The target is an Ada metal-binding domain-containing protein from Brevundimonas, and the sequence here may cover just one domain. Its site is a mostly helical surface near the N-terminus, where hydrophobic side chains lie between arginines.

Target sequence: MDQVTRLFNAASDMNLRGRRLAQLMRRDPSAEGQFWYSVITTGVYCRPTCPARHALPENIRLHDTLAEARGTGFRPCRRCDPEGASLAEKHDVLIQTACEMLRTEGRAPSSQQVASAVGLSRSHFHKLFRQTTGTTPSAYARSARATAPRSRPLAVRRSFDQVQDIRIMGGGDIGM

Starting minibinder, 78 residues: SLISRFFQEIDKIKNPEIREILREMLNAFVEDFGGGDEDIERAFRVEQMKDLYSVLRSVLDPEDLKIFEDIFEEFKRQ

This is the structural model for those sequences.
Amino acid sequence: MDQVTRLFNAASDMNLRGRRLAQLMRRDPSAEGQFWYSVITTGVYCRPTCPARHALPENIRLHDTLAEARGTGFRPCRRCDPEGASLAEKHDVLIQTACEMLRTEGRAPSSQQVASAVGLSRSHFHKLFRQTTGTTPSAYARSARATAPRSRPLAVRRSFDQVQDIRIMGGGDIGM
Amino acid sequence: SLISRFFQEIDKIKNPEIREILREMLNAFVEDFGGGDEDIERAFRVEQMKDLYSVLRSVLDPEDLKIFEDIFEEFKRQ
């Protein structure tokens, strides 16, 4: 393998590691869910946005998946709770639930009713809904009724003739 | 600045493909680590510069590597 190819391959590996180290140094929100890290001196694994004081970079190990971070045998950091849902994931679930409520047949619930159902104040709900969907709850409800989806089949009763032969026990070795 | 010197020293590499890869590596370094004055930020910058030097030492011919020796020593002092 020639010098150019060796340099290109080494540079590619270094650039990825460097970008991830820079993201964790800055606690960059865009790194959330993209990688995890562990700290060999304290025996914890963390999300890249962990608020704890940074370890020296020489003691940091990067992991592509939560399962790999867990596989170190270290404990989850209590400050960032790497096993828990991120704030963004929690917000996405709340907004998805809100969208489902707004698509309900008949008269759509008010934004106050939807906000209460997902546990937010009306003003907070309105802000989050716009940030996530790009529109207001009332505009979303109007659009959904104008294009109301046809009914889905109540149930698909299908005896399958073959069970998937899954030799790979991925669920058993990888947490996600 | 030391970063400007590094870019200038790259021009001394004869192989244009090597020069381009080095420029891309240094651009990425500057984008990711080129700011901040806190002690921890300096520690990340120094550690990444050590990684850069380690990569170059493993791949570059000795004559090309020598071009950067003074710059790497200066970065280590930061």
């Amino acid at each position: 393998m020639d010098q150019v190819t060796r340099l290109f391959n080494a540079a590619s590996d270094m650039n990825l590691r460097g970008r991830r180290l820079a993201q964790l140094m800055r606690r960059d929100p865009s790194a959330e869910g993209q990688f995890w890290y562990s700290v060999i001196t304290t025996g914890v694994y963390c999300r890249p946005t962990c608020p704890a004081r940074h370890a020296l970079p020489e003691n940091i190990r990067l992991h592509d998946t939560l399962a790999e971070a867990r596989g170190t045998g270290f404990r989850p950091c209590r400050r960032c709770d790497p096993e828990g849902a991120s704030l963004a994931e929690k917000h996405d679930v709340l907004i998805q639930t809100a969208c489902e409520m707004l698509r309900t047949e008949g008269r759509a619930p008010s934004s106050q009713q939807v906000a209460s159902a997902v546990g937010l104040s009306r003003s907070h709900f309105h802000k989050l809904f716009r940030q996530t969907t790009g529109t207001t709850p009332s505009a979303y409800a109007r659009s959904a009724r104008a294009t109301a989806p046809r009914s889905r089949p109540l149930a698909v009763r299908r005896s399958f003739d073959q069970v998937q032969d899954i030799r790979i026990m991925g669920g058993g070795d990888i947490g996600m | 600045s030391l970063i400007s010197r590094f870019f200038q020293e790259i021009d001394k590499i004869k192989n244009p493909e090597i020069r381009e890869i080095l420029r891309e590596m240094l651009n990425a370094f500057v984008e990711d680590f080129g700011g901040g004055d806190e002690d921890i930020e300096r520690a990340f910058r120094v550690e990444q510069m050590k990684d850069l030097y380690s990569v170059l030492r493993s791949v570059l011919d000795p004559e090309d590597l020598k071009i950067f020796e003074d710059i790497f020593e200066e970065f280590k002092r930061q």

None of these binders has been made or assayed, so every structure and outcome is a prediction.

The binder starts with its second and third helices against target Leu7, Met14, Leu21 and their neighbours. Each mutant is built on and compared with the template, the best design so far. Mutated residues always belong to the binder.

## Mutant 1

In Ala43→Val + Val46→Met + Val55→Thr + Ser58→Glu, the old Ala43 touches target Pro57 and Val55 touches target Ala10 and Met14; the other two have no lasting contact. The mutant ranks higher and becomes the template. Val43 stays on target Pro57, while Thr55 keeps only target Ala10. These contacts do not explain the gain.

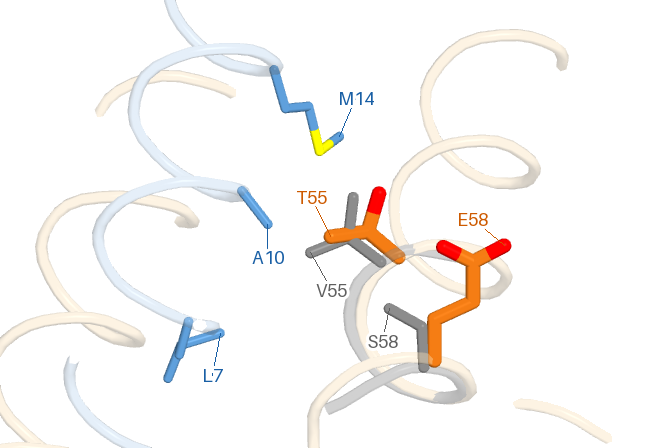
Val55→Thr and Ser58→Glu, with old side chains in gray, new ones in orange, and target Leu7, Ala10 and Met14 in blue. Throughout, dashed lines are the polar contacts of just the one model drawn; the description keeps to bonds found in a majority of the models.

## Mutant 2

Phe33→Ile + Glu47→Arg + Gln48→Glu + Val59→Ala replaces residues lying, respectively, on target Gly18 and Ala22, on Pro57 and Glu58, loosely near Leu21, and on Arg6 and Leu7. It is predicted to bind far worse. Arg47 hydrogen-bonds to the backbone of target Pro57 and Ala59 keeps its partners, but Ile33 loses contact. Isoleucine may lack the ring's reach.

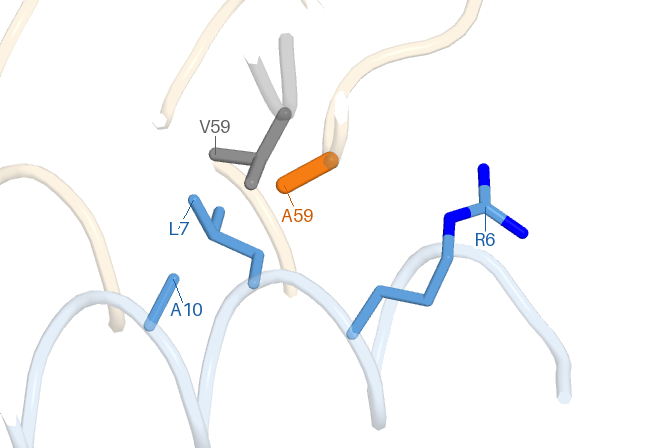
Val59→Ala beside target Arg6, Leu7 and Ala10.

## Mutant 3

Of the residues changed in Asn27→Ile + Asp32→Ala + Lys50→Glu, only Asp32 engages the target, through a salt bridge to Arg19, packing against Ala22 and a backbone hydrogen bond to Arg26. The set is expected to hurt greatly. Ala32 merely rests against target Arg19, so the lost charge pair is a plausible cause.

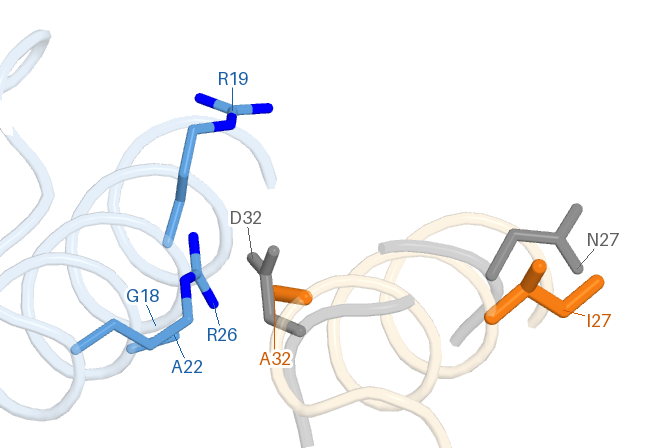
Asp32→Ala and Asn27→Ile with target Arg19, Ala22 and Arg26.

## Mutant 4

Glu17→Gln + Glu41→Arg + Phe44→Trp + Val59→Tyr alters the contacts with target Val4, with Met25, with the patch of Leu21, Leu24, Met25 and Pro57, and with Arg6 and Leu7, in that order. It ranks far lower, and the model cannot place it reliably. The larger rings may crowd the interface.

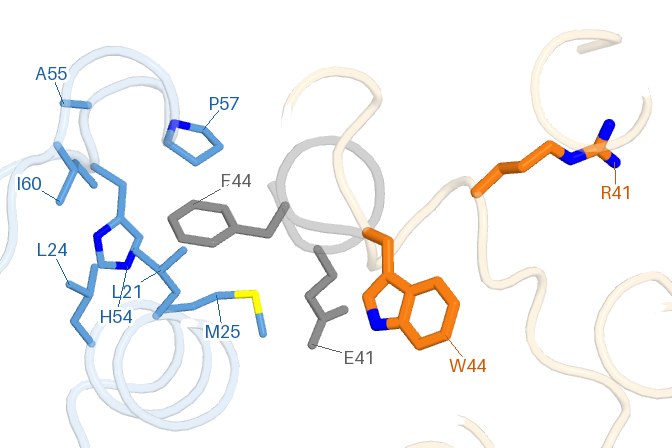
Phe44→Trp and Glu41→Arg laid onto the template's pose, near target Leu21, Leu24, Met25 and Pro57.

## Mutant 5

Before Ala28→Asn + Glu47→Leu + Lys50→Glu, Ala28 grazes target Asn15, Glu47 lies against target Pro57 and the like-charged Glu58, and Lys50 has no steady partner. By the model, the mutant is less likely to bind. The binder shifts: Asn28 hydrogen-bonds to target Asn15, and Leu47 meets target Met14, Arg17 and Leu21. Losses elsewhere, such as binder Ile18 leaving target Gln3 and Val4, accompany these gains, so the cause is unclear.

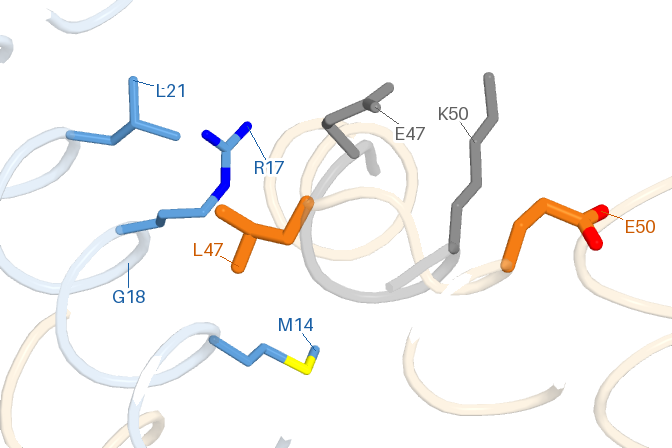
Glu47→Leu and Lys50→Glu near target Met14, Arg17 and Leu21, with the old binder laid onto the new pose.

## Mutant 6

Phe33→Leu + Glu41→Tyr + Thr55→Asp changes the ring on target Gly18 and Ala22, the acid on target Met25 and the threonine on target Ala10. Predicted binding is much worse. Leu33 keeps only target Ala22, Tyr41 stays on target Met25, and Asp55 moves to target Met14. Losing the ring and setting a charge against methionine could both be costly.

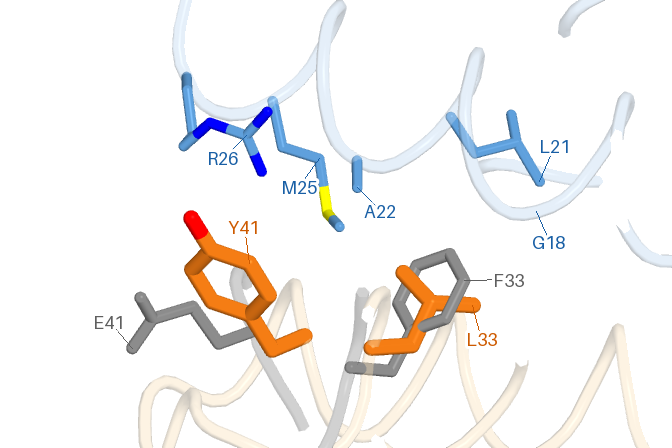
Phe33→Leu and Glu41→Tyr with target Gly18, Ala22 and Met25.

## Mutant 7

With Glu31→Val + Glu41→His + Val59→Thr + Asp61→Arg, the target partners at stake are, in order, Arg26 (faintly), Met25, Arg6 with Leu7, and Gln3. The mutant ranks lower. Val31 and His41 make no stable contact, Thr59 keeps target Leu7 but not Arg6, and both Thr59 and Arg61 reach target Gln3. Reduced packing at binder Asp32 and Phe33 may contribute.

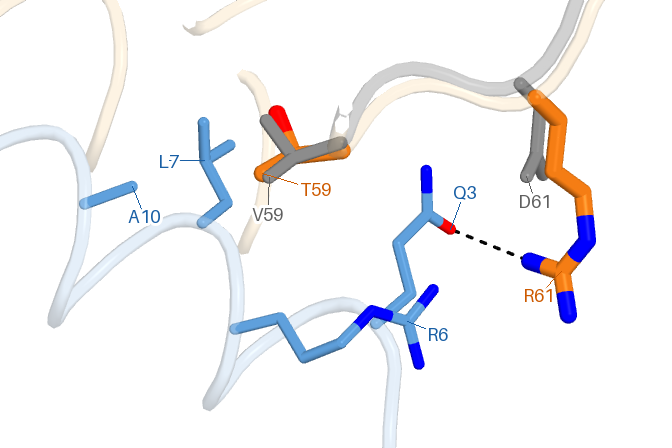
Val59→Thr and Asp61→Arg beside target Gln3, Arg6 and Leu7.

## Mutant 8

Glu17→Asp + Ala28→Ser + Ile40→Phe + Glu47→Asp swaps residues touching target Val4, Asn15 (lightly), His54, and Pro57 with Glu58. It is predicted to be very harmful. In a shifted pose, Asp47 pairs with target Arg61, but Phe40 finds no partner and binder Phe44 leaves target Leu24 and Pro57. The salt bridge probably cannot repay the lost packing.

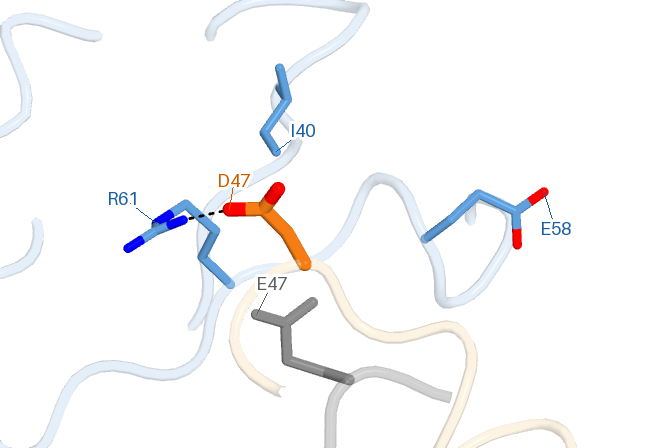
Glu47→Asp with target Ile40, Glu58 and Arg61, the old binder laid onto the new pose.

## Mutant 9

Ahead of Val43→Asp + Leu56→Met + Val59→Ala + Leu60→Pro, Val43 sits on target Pro57, Val59 sits on target Arg6 and Leu7, and both leucines brush that same Leu7. The model finds this mutant far less likely to bind and gives no dependable pose. Lost hydrophobic surface, or proline's constraint on the backbone, may be responsible.

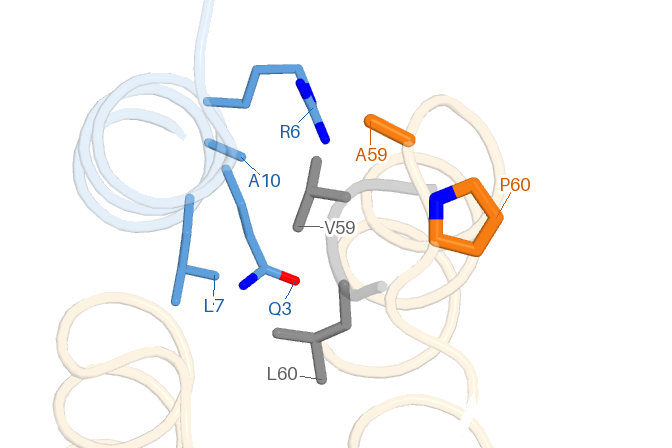
Val59→Ala and Leu60→Pro laid onto the template's pose, by target Gln3, Arg6 and Leu7.

## Mutant 10

In Ile10→Val + Asp32→Ala + Glu41→Asp + Gln48→Phe, the original Ile10 is off the interface, Asp32 pairs with target Arg19, Glu41 touches target Met25, and Gln48 skims target Met14, Gly18 and Leu21. The mutant ranks far lower. Phe48 settles against target Met14, but Asp41 loses contact and Ala32 cannot form the salt bridge, a likely cost shared with mutant 3.

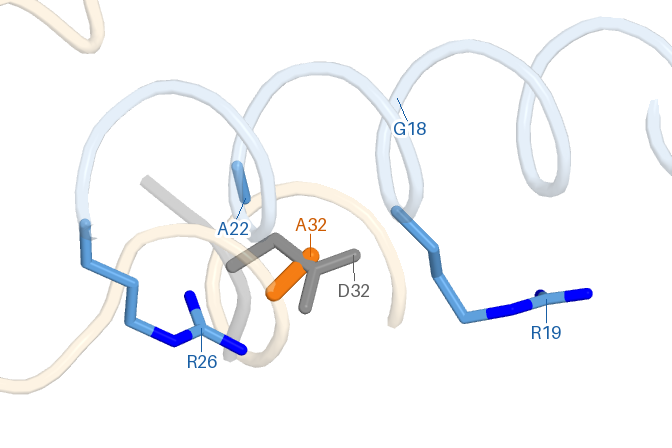
Asp32→Ala with target Arg19, Ala22 and Arg26.

## Mutant 11

Glu17→Val + Leu22→His + Leu52→Ile replaces side chains resting on target Val4, Leu7 and Met14, respectively. It is expected to hurt badly, and no trustworthy complex emerges. A polar histidine is probably a poor neighbour for target Leu7, though its effect is not isolated.

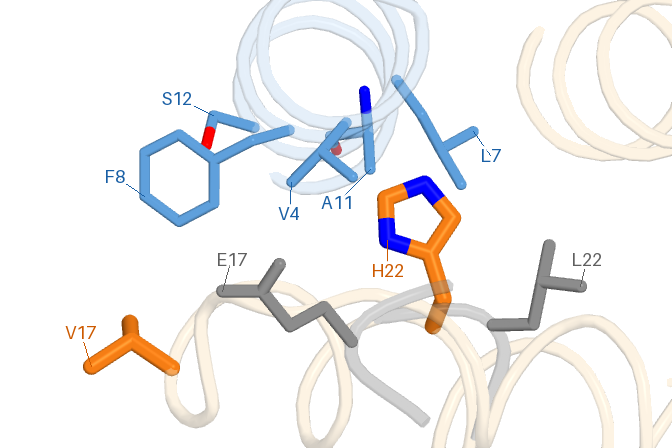
Leu22→His and Glu17→Val laid onto the template's pose, near target Val4, Leu7 and Phe8.

## Mutant 12

Leu22→Phe + Glu31→Leu + Asp32→Tyr involves the leucine on target Leu7, a glutamate grazing target Arg26 and the aspartate paired with target Arg19. The mutant is predicted to bind far worse, with its placement uncertain. Tyrosine cannot supply the charge, and phenylalanine may fit position 22 poorly.

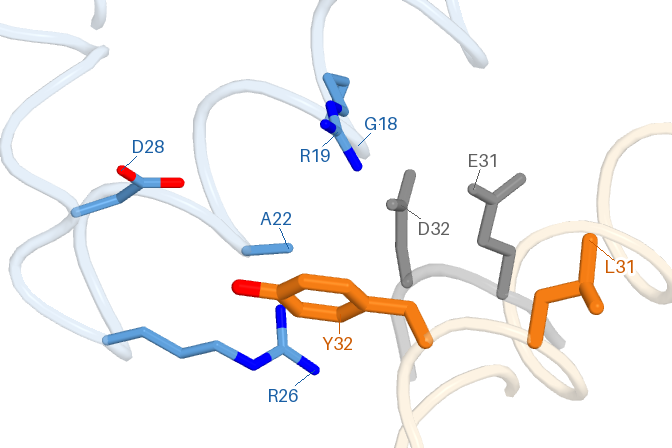
Asp32→Tyr and Glu31→Leu laid onto the template's pose, by target Arg19, Ala22 and Arg26.

## Mutant 13

Ile21→Phe + Asp32→Glu + Phe44→Pro + Val59→Glu changes residues that meet, in order, target Leu7 and Phe8, Arg19, the patch around Leu21, and Arg6 and Leu7. It ranks much lower and has no reliable pose. Proline probably disturbs the third helix, so this says little about whether glutamate could serve at position 32.

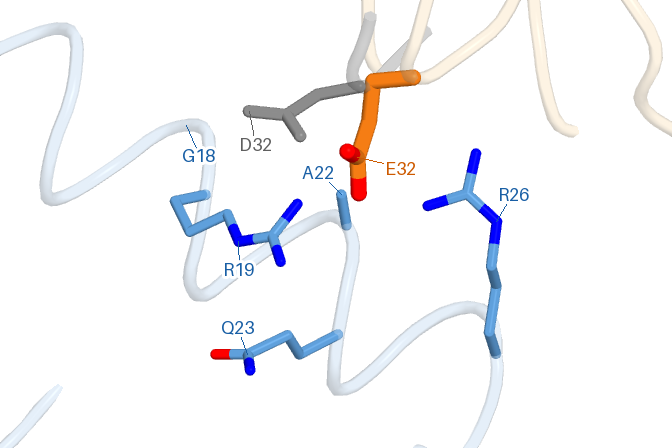
Asp32→Glu laid onto the template's pose, with target Arg19, Ala22 and Arg26.

## Mutant 14

Before Leu22→Val + Glu41→Arg + Leu60→Met, Leu22 contacts target Leu7, Glu41 contacts target Met25, and Leu60 just reaches target Gln3 and Leu7. The combination is predicted to be very harmful. The binder moves, gaining some contacts elsewhere, but none of the new side chains holds the target. Valine may be too short to reach target Leu7.

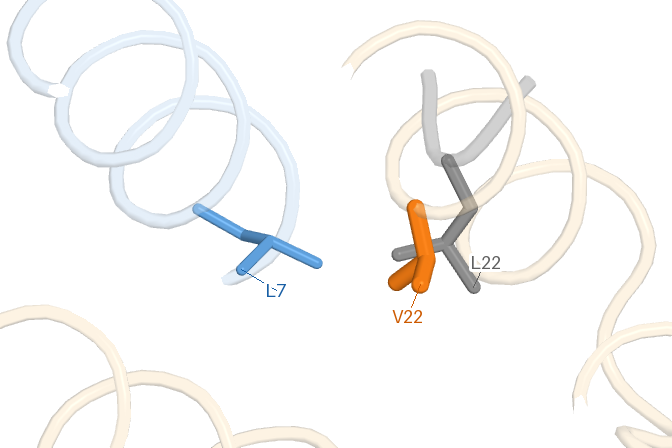
Leu22→Val beside target Leu7.

## Mutant 15

Glu47→Leu + Gln48→Phe + Met49→Lys replaces the acid beside target Pro57 and Glu58, a glutamine skimming target Met14, Gly18 and Leu21, and a methionine with no steady contact. It is predicted to bind better and becomes the template. The pose shifts, putting Leu47 on target Met14, Arg17 and Leu21, while Phe48 only brushes that methionine and Lys49 stays free. Binder Met25 gains target Asn15, and binder Phe29 gains target Gly18.

Trading charge repulsion for hydrophobic packing plausibly helps. Yet Leu47 and Phe48 appear separately in the lower-ranked mutants 5 and 10, so any benefit seems to depend on the accompanying mutations.

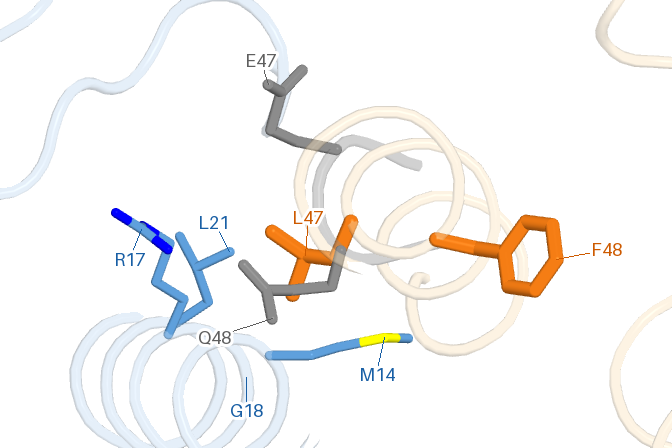
Glu47→Leu and Gln48→Phe near target Met14, Arg17 and Leu21, with the old binder laid onto the new pose.

## Mutant 16

Ala28→Tyr + Arg42→Asn + Met46→Arg + Val59→Thr acts on the new pose. There Ala28 grazes target Asn15, Arg42 forms a salt bridge with target Glu58, Arg42 and Met46 both lie on target Pro57, and Val59 touches target Gln3 and Leu7. By the model, binding is far less likely, and no pose is convincing. Losing the salt bridge and nearby packing could account for this.

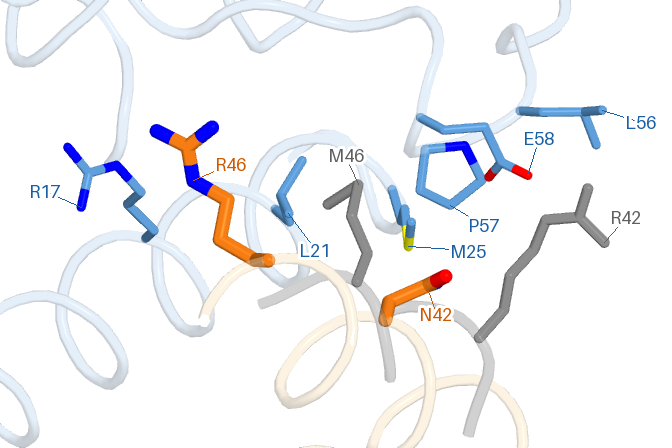
Arg42→Asn and Met46→Arg laid onto the template's pose, by target Leu56, Pro57 and Glu58.

## Mutant 17

In Ile18→Pro + Ile21→Val + Leu22→His + Phe44→Trp, the first three positions cluster around target Leu7, while Phe44 now rests on target Met14. The mutant ranks far lower and cannot be positioned with confidence. A helix-breaking proline, a shorter side chain and a polar ring probably dismantle the cluster.

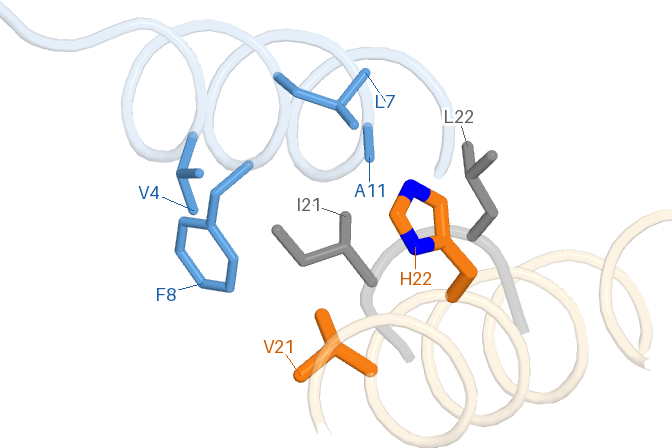
Ile21→Val and Leu22→His laid onto the template's pose, near target Leu7, Phe8 and Ala11.

## Mutant 18

Ile18→Leu + Phe33→Leu + Asp39→Phe changes residues on target Leu7, on Gly18 and Ala22, and on Met25. It is expected to hurt greatly. All three positions keep their partners, with Leu18 adding target Val4 and Phe39 adding target Pro57. However, binder Val43 leaves target Met25 and binder Leu47 leaves target Leu21, so the added bulk may displace more useful packing.

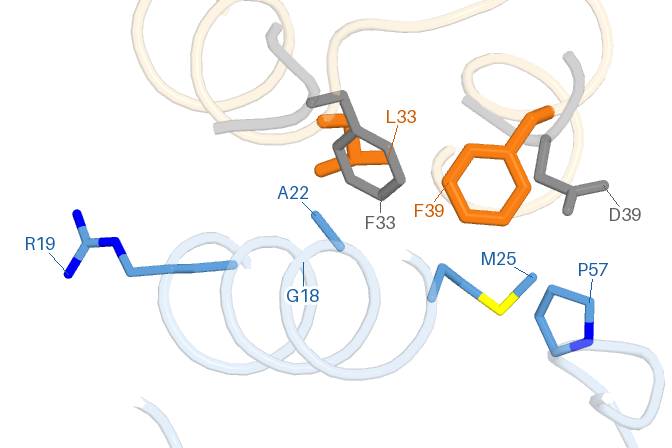
Phe33→Leu and Asp39→Phe with target Gly18, Ala22, Met25 and Pro57.

## The resulting design

Mutant 15 is the best overall and ranks far higher than the start. It carries Ala43→Val + Val46→Met + Val55→Thr + Ser58→Glu from mutant 1, together with Glu47→Leu + Gln48→Phe + Met49→Lys.

Final sequence: SLISRFFQEIDKIKNPEIREILREMLNAFVEDFGGGDEDIERVFRMLFKKDLYSTLREVLDPEDLKIFEDIFEEFKRQ

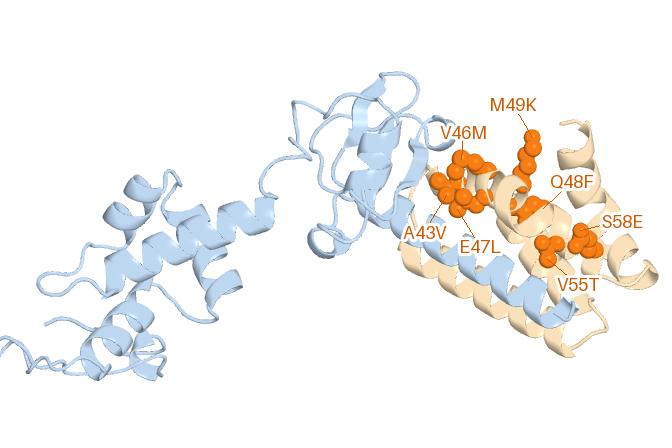
The whole final complex, with the target in pale blue, the binder in pale orange and side chains that differ from the start as orange spheres.

## What the predictions favor

Every mutant combines several mutations, so preferences at single positions are inferences. The predictions favor a continuous hydrophobic face along the target's helical surface. Binder Ile18, Ile21, Leu22, Leu56 and Val59 surround target Leu7 with aliphatic side chains. Binder Met25, Phe29, Phe44, Leu47 and Leu52 cover target Met14, and the ring of binder Phe33 lies over the small target residues Gly18 and Ala22. Binder Val43 and Met46 extend the packing to target Pro57.

Around this face, they favor complementary charges: binder Asp32, Asp51 and Glu58 pair with target Arg19, Arg17 and Arg6, respectively, and binder Arg42 pairs with target Glu58.

They disfavor proline in the contacting helices and new charges on the hydrophobic face. Every mutant that replaces binder Leu22, Asp32, Phe33, Glu41, Phe44 or Val59 ranks lower, so these are best kept, although Glu41 has no steady contact in the final pose. Added contacts alone are a poor guide, and the predictions favor preserving the packing around target Leu7 and Met14 along with the acid facing target Arg19.